# Designing a minibinder against a Sphingomonas HutD/Ves protein

A tryptophan on a β-strand offers its broad indole ring to the binder at this site. The target is a HutD/Ves family protein from an unclassified Sphingomonas, and the binder is a 67-residue helical miniprotein. All structures, and all verdicts on whether binding rises, falls or holds steady, are computed rather than measured.

Target sequence: MRAGEGARSSGNSRLSSHRILRAATRHQTPWRNGGGMTTEVATFPPGAGMDDFVWRVSIAEVREAGPFSDFPGIDRTLSVLEGTLSLAVADMPEQRLDAAAAPFAFPADVLAWGAPIDGAVRDLNVMVRRGHCTAAVERLPVGTAPVGGGTATWLMIVATGDATVAHDTGIETLARFDAILFEGPIPEAITVGSDLPSFAIRLQGLSALIDIDNRSQ

Starting binder: MSDFSFDPKQVIKYLYKQFGGEDKILRRLKKSLEENGELSEEELEELKEFFFKKVEELNKNGDADHE

Predicted complex (target, then binder):
Amino acid sequence: MRAGEGARSSGNSRLSSHRILRAATRHQTPWRNGGGMTTEVATFPPGAGMDDFVWRVSIAEVREAGPFSDFPGIDRTLSVLEGTLSLAVADMPEQRLDAAAAPFAFPADVLAWGAPIDGAVRDLNVMVRRGHCTAAVERLPVGTAPVGGGTATWLMIVATGDATVAHDTGIETLARFDAILFEGPIPEAITVGSDLPSFAIRLQGLSALIDIDNRSQ
Amino acid sequence: MSDFSFDPKQVIKYLYKQFGGEDKILRRLKKSLEENGELSEEELEELKEFFFKKVEELNKNGDADHE
């Protein structure tokens, strides 16, 4: 739902909307130990903190080995955008993730240790509250990739280089690490074009409790 | 914690950065690693226990780093 509009349509009045999330306007938060930085891309509900988000998307620069933060009741999907990360998660086989690896899902409430192998790592981190939301993260092929449609509650496209996003009401341009977030009915005709892989993040609310049209203002 | 594959040298380096080199357990384990090239099974268990306890302290204080 876009801010400020007042007009309402009929009983099937859920309106799709989108907004551009520019990387250039983000504030990077240095880690206290100096081992990296984090930038929030978006969180839901808007303005949610670390204790009450339903979902959160962030990009981190990881310069030194260290533990992941513990988030009780949260599931994480991690995608390496640059570099190579050695990832150890309790009770799971060790992973070596680079930019060609598939997004990797693991619980955010078990011990995990990440270690850059060949210089700094940049990663895309998608967190969802277990039982309230699920995420499906896909690295898109270079060139032209159709991503429209489906039944997800949100679709976010994160660019890793210059990208275009063509949709039913226009064409948007994204620079590196810009994102576009679609909310509500996802337009059927969305096409992403880029010479570098972008990421599609489909977020599904898991009940009427997360119905966008019934959300309190 | 059950089995958890990590490099003891990286973990000791991290713990020194976070908690300083004054801790006697860390100093002993670092010395053993330097002298022997590896830690014994008992020493690895000590390091894991110390690490989990200290990471829990960081999380409780809101000081954990990698989201």

Binder residues F4, V11, Y14 and F51 surround that tryptophan, W113, which forms a nonpolar patch with target P67 and L111. The binder's C-terminal tail reaches a second region around target W31 and R56. Each trial modifies the best design so far, called the parent.

## Trial 1: Y14I+V55M

Y14I+V55M is predicted to destabilize the complex, so the parent stays. Binder Y14, on helix 1, lies against target G66, P67 and W113, while V55, on helix 3, meets target P67 and L111. The variant cannot be placed reliably. Losing the flat aromatic ring may matter, but the replacements cannot be judged separately.

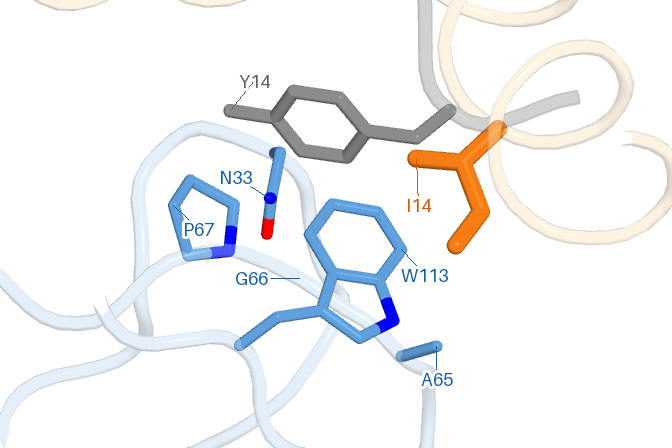
Y14I overlaid on the parent's pose, with the old side chain gray, the new one orange, and target residues including P67 and W113 blue. The close-ups each come from a single predicted structure, whose polar contacts are dashed; the text follows the consensus of the predictions, so the two can differ.

## Trial 2: Y14E+K17G+V55T

With Y14E+K17G+V55T, predicted affinity is lower, and the set is dropped. In the parent, K17 on helix 1 forms a salt bridge with target E64 and a hydrogen bond to the backbone of target N33. No dependable model emerges, but glycine lacks the side chain for either bond, and glutamate and threonine plausibly suit the nonpolar patch poorly.

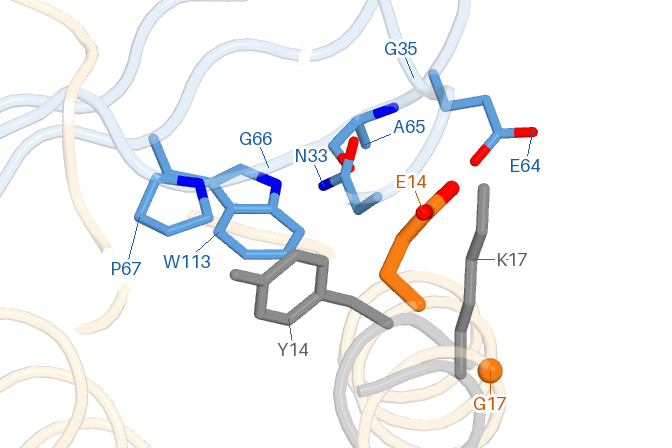
Y14E+K17G overlaid on the parent's pose, near target N33, E64 and W113.

## Trial 3: V55R+N59Q+H66I

V55R+N59Q+H66I is predicted to stabilize the complex and becomes the parent. In the tail, I66 gives up histidine's hydrogen bond to target D123 but keeps target W31, V62 and F68 and adds G66, P67 and G114. Its backbone now pairs with target P67 as well as S69. On helix 3, R55 bonds to the backbone of target F68, while Q59 only grazes target D70. Better filling of a hydrophobic pocket is a likely, though unisolated, contribution.

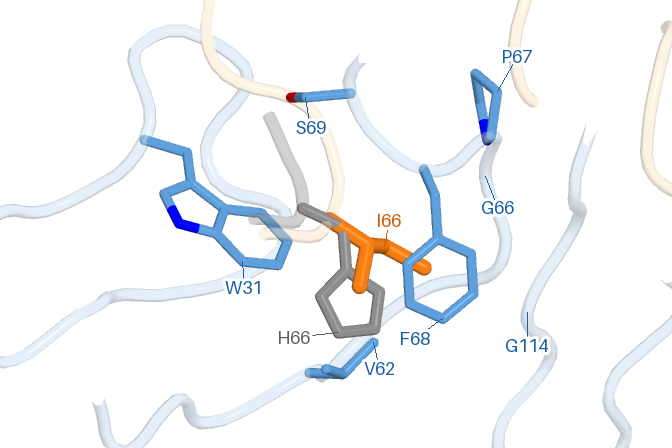
H66I among target W31, V62, P67 and F68.

## Trial 4: F4M+Y14W+A64P

The predicted effect of F4M+Y14W+A64P is strongly negative, and the parent stands. There, F4 in the N-terminal loop touches target L111, Y14 covers the W113 patch, and tail residue A64 meets target W31 while its backbone bonds to target N33. Proline could distort the tail, but the variant's placement is too uncertain to assign blame.

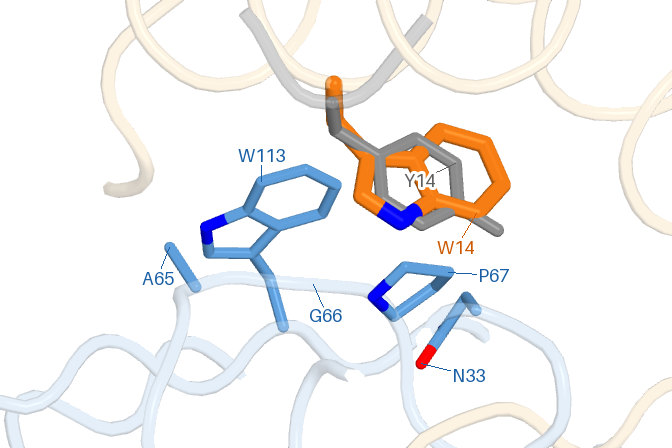
Y14W beside target G66, P67 and W113.

## Trial 5: K17Y+A64F

K17Y+A64F has lower predicted affinity and is not kept. Binder Y17 loses lysine's bonds to target E64 and N33, although binder Q18 picks up N33. Binder F64 leaves target W31 for M50 and F71, and binder N61 loses a backbone bond to target R32. The new contacts apparently fail to repay those surrendered.

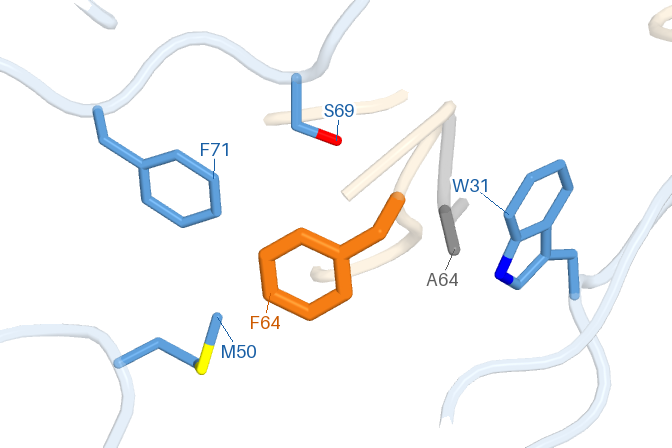
A64F with target W31, M50 and F71.

## Trial 6: F4D+E67Q

F4D+E67Q is predicted to destabilize the complex greatly and is discarded. The parent's terminal E67 forms a salt bridge with target R56 and a hydrogen bond with target S58. Glutamine removes the side-chain charge, while aspartate puts a charge where F4 met the nonpolar target L111. Either could be costly, and no trustworthy structure distinguishes them.

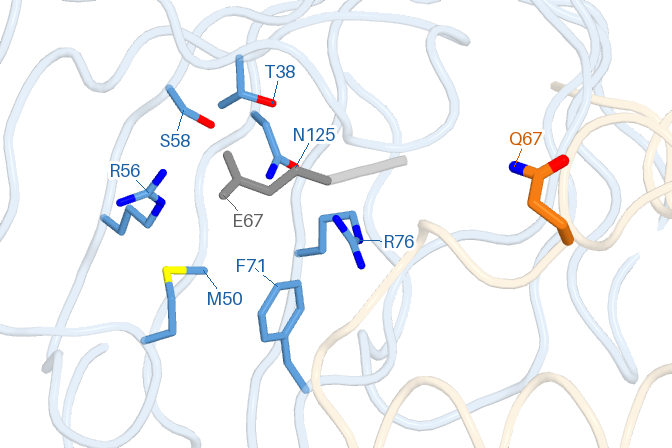
E67Q overlaid on the parent's pose, near target R56 and S58.

## Trial 7: F4Y+Q10R+F51I

Predicted affinity is far lower for F4Y+Q10R+F51I, leaving the parent unchanged. Binder Q10, on helix 1, hydrogen-bonds to target W113, and F51, on helix 3, spans target P67, L111 and W113. The variant's binding mode is unresolved, but a long arginine, a branched isoleucine and an added hydroxyl may together disturb the fit around this patch.

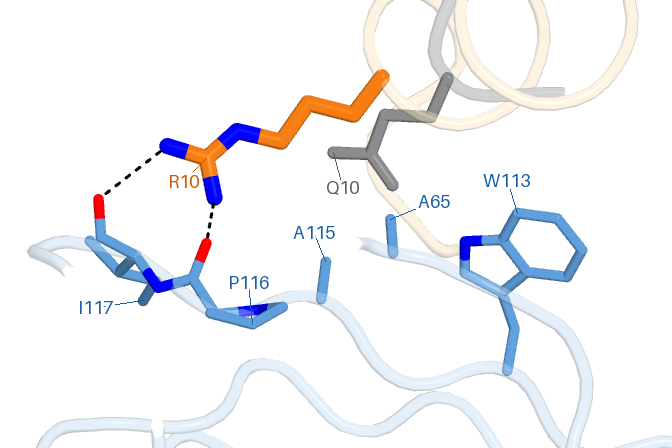
Q10R near target A65 and W113.

## Trial 8: F51D+I66T+E67D

F51D+I66T+E67D has a strongly negative predicted effect and is rejected. Without a reliable model, chemistry offers only suggestions: binder D51 brings charge to the nonpolar patch, T66 offers less hydrocarbon to the target W31 pocket, and the shorter D67 may struggle to reach target R56.

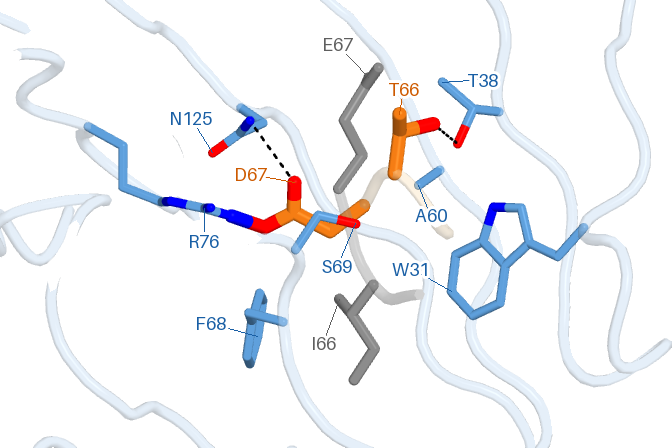
I66T+E67D with target W31, T38, F68 and S69.

## Trial 9: Y14W+F51L+D65L

Predicted affinity is higher with Y14W+F51L+D65L, and all three are carried forward. Binder W14 and L51 keep their predecessors' partners, and tail residue L65 retains the backbone bond to target S69. Binder R55 gains a salt bridge with target D70, which may contribute. Since Y14W also appears in trial 4, that setback probably reflects its accompanying replacements.

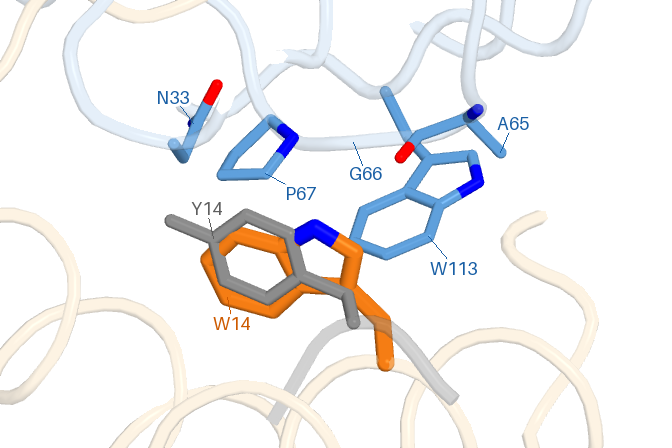
Y14W with target A65, G66, P67 and W113.

## Trial 10: V11I+E67L

V11I+E67L leaves predicted affinity about the same, so the parent is retained. On helix 1, I11 touches target W113 as valine does. Binder L67 loses the bonds to target R56 and S58, and the binder's R55 salt bridge and L65 backbone bond also disappear. New backbone bonds to target R76 and R32, and contact between binder F6 and target V89, may compensate.

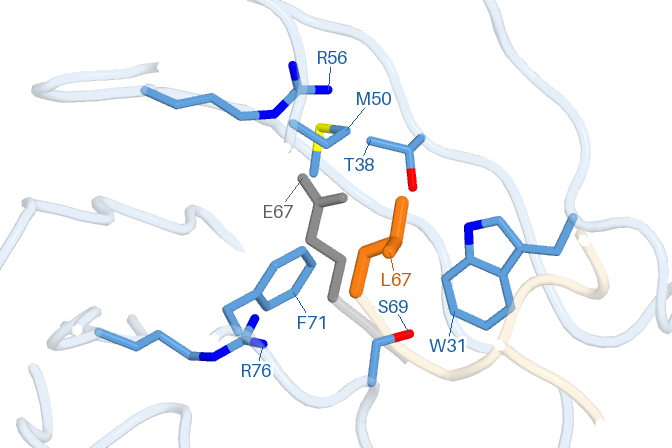
E67L near target T38, R56 and R76.

## Trial 11: F4M+D63V

The predicted effect of F4M+D63V is positive, making this the new parent. Binder M4 loses phenylalanine's contact with target A90 and finds no steady partner, while tail residue V63 loosens the contact with target R32. Binder F52 regains target L111, but the contacts do not clearly explain the gain. Of the replacements in trial 4, A64P is now the likeliest culprit.

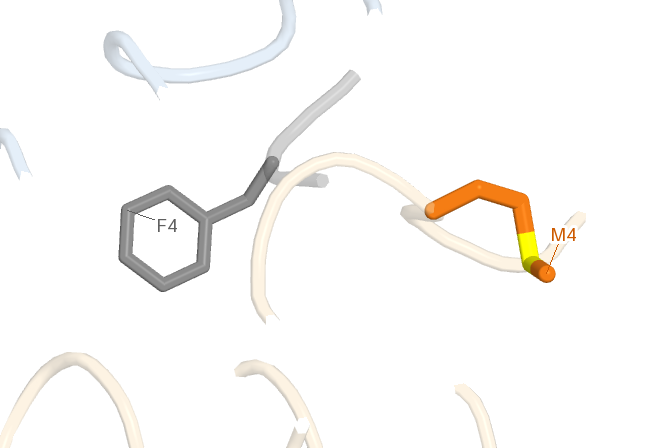
F4M, with the old binder overlaid on the new pose and no target residue close enough to draw.

## Trial 12: S5D+F52K

S5D+F52K is predicted to stabilize the complex and is adopted. In the N-terminal loop, D5 loses serine's hydrogen bond to the backbone of target M92, and on helix 3, K52 only brushes target L111. Meanwhile, binder V63 and E67 settle against target R32 and T38, respectively. Both replaced positions lose contact, so the cause remains unclear.

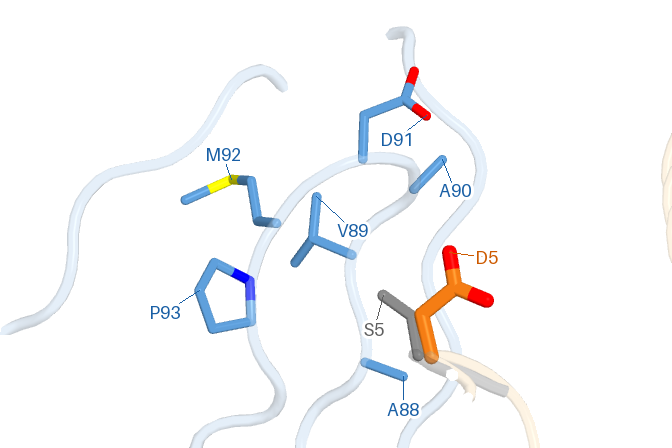
S5D beside target A88 and M92.

## Trial 13: L65I+E67L

For L65I+E67L, predicted affinity is much lower, and neither replacement is kept. Binder I65 touches target F68 and S69 but lacks the backbone bond to S69. Binder L67 forfeits target R56 and S58, and binder R55 loses its bridge to target D70. Similar losses are tolerated in trial 10, so the difference may lie in β-branching at position 65 or in the changed background.

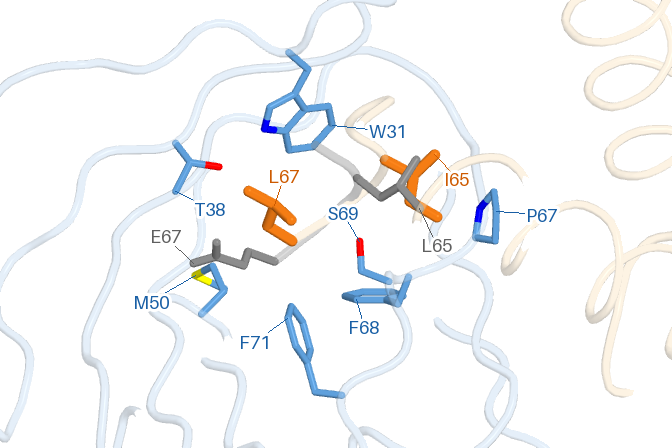
L65I+E67L with target T38, F68 and S69.

## Trial 14: F6M+K48E+I66D+E67V

F6M+K48E+I66D+E67V is predicted to destabilize the complex severely and is set aside. The binder shifts. Its loop residue M6 loses phenylalanine's contacts with target L111, A112 and W113, and E48 on helix 3 scarcely reaches L111. Binder D66 keeps only target W31 from its pocket, and V67 cannot bridge to target R56. A charge at the hydrophobic pocket is one plausible cause among several.

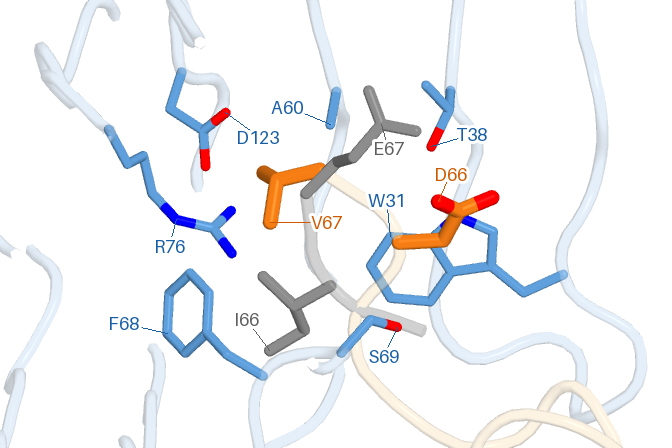
I66D+E67V near target W31, T38, A60 and F68.

## Trial 15: D3N+K13D+N36K+K48A

D3N+K13D+N36K+K48A gives higher predicted affinity and becomes the parent. Binder N3 pairs its backbone with target D91, perhaps because removing a negative charge permits closer approach. Binder M4 now rests on target V89, A90 and L111, while binder F6 and A48 withdraw from L111. Positions 13 and 36, on helices 1 and 2, have no steady target contact before or after.

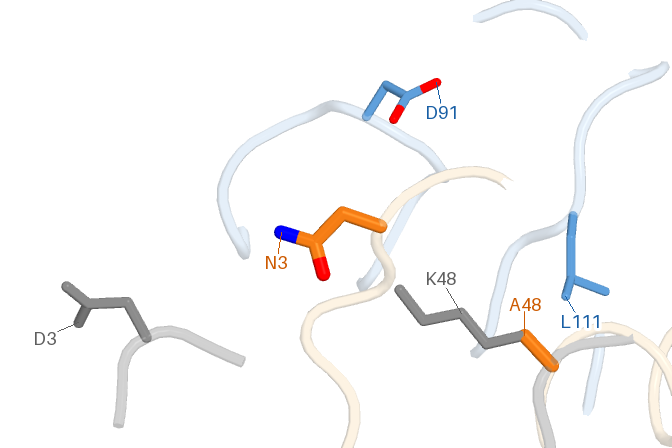
D3N+K48A near target D91 and L111, with the old binder overlaid on the new pose.

## Trial 16: Q59R+V63N

The predicted effect of Q59R+V63N is strongly negative, so the parent remains. Binder R59 gains a salt bridge with target D51 but no longer lies against target S69 and D70. Binder N63 hardly meets target R32, and binder L65 loses its backbone bond to S69. A less well seated tail may outweigh the new charge pair.

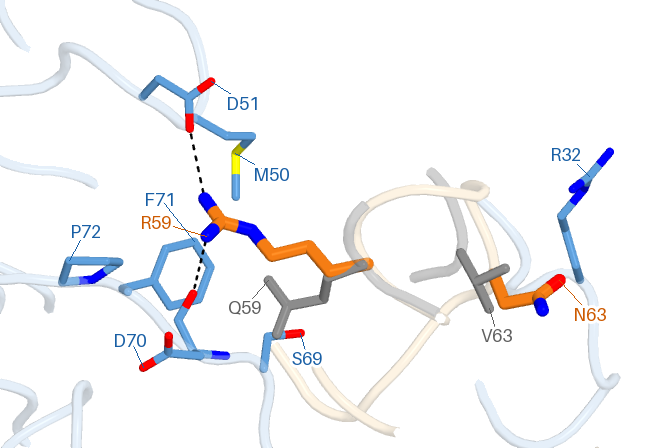
Q59R+V63N with target R32, D51, S69 and D70.

## The final design

The best design comes from trial 15 and carries D3N+F4M+S5D+K13D+Y14W+N36K+K48A+F51L+F52K+V55R+N59Q+D63V+D65L+H66I. Its predicted affinity is far higher than the starting binder's, and its interface is modelled with confidence.

Final sequence: MSNMDFDPKQVIDWLYKQFGGEDKILRRLKKSLEEKGELSEEELEELAEFLKKKREELQKNGVALIE

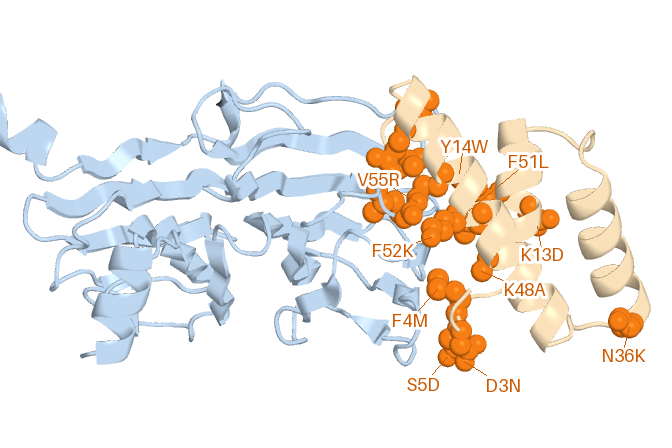
The final complex, with the target pale blue, the binder pale orange, and side chains that differ from the start as orange spheres.

## What this target wants from a binder

The predictions favor nonpolar cover for target P67, L111 and W113: an aromatic ring at binder position 14 and hydrophobic side chains at 4, 6, 11 and 51. In the tail, they favor isoleucine at 66, against target W31, V62 and F68, with backbone bonds to target P67 and S69.

Polar contacts border these regions. Binder N3 pairs with target D91, Q10 with target W113, K17 with target E64, and R55 and Q59 with target D70. Glutamate at 67 suits target R56 and S58, although leucine is tolerated in one background.

Designs with lower predicted affinity suggest avoiding nonaromatic residues at 14, aspartate at 51, small polar residues at 66, proline or phenylalanine at 64, loss of lysine at 17, and Q59R+V63N. Because every trial combines replacements, these preferences remain inferences.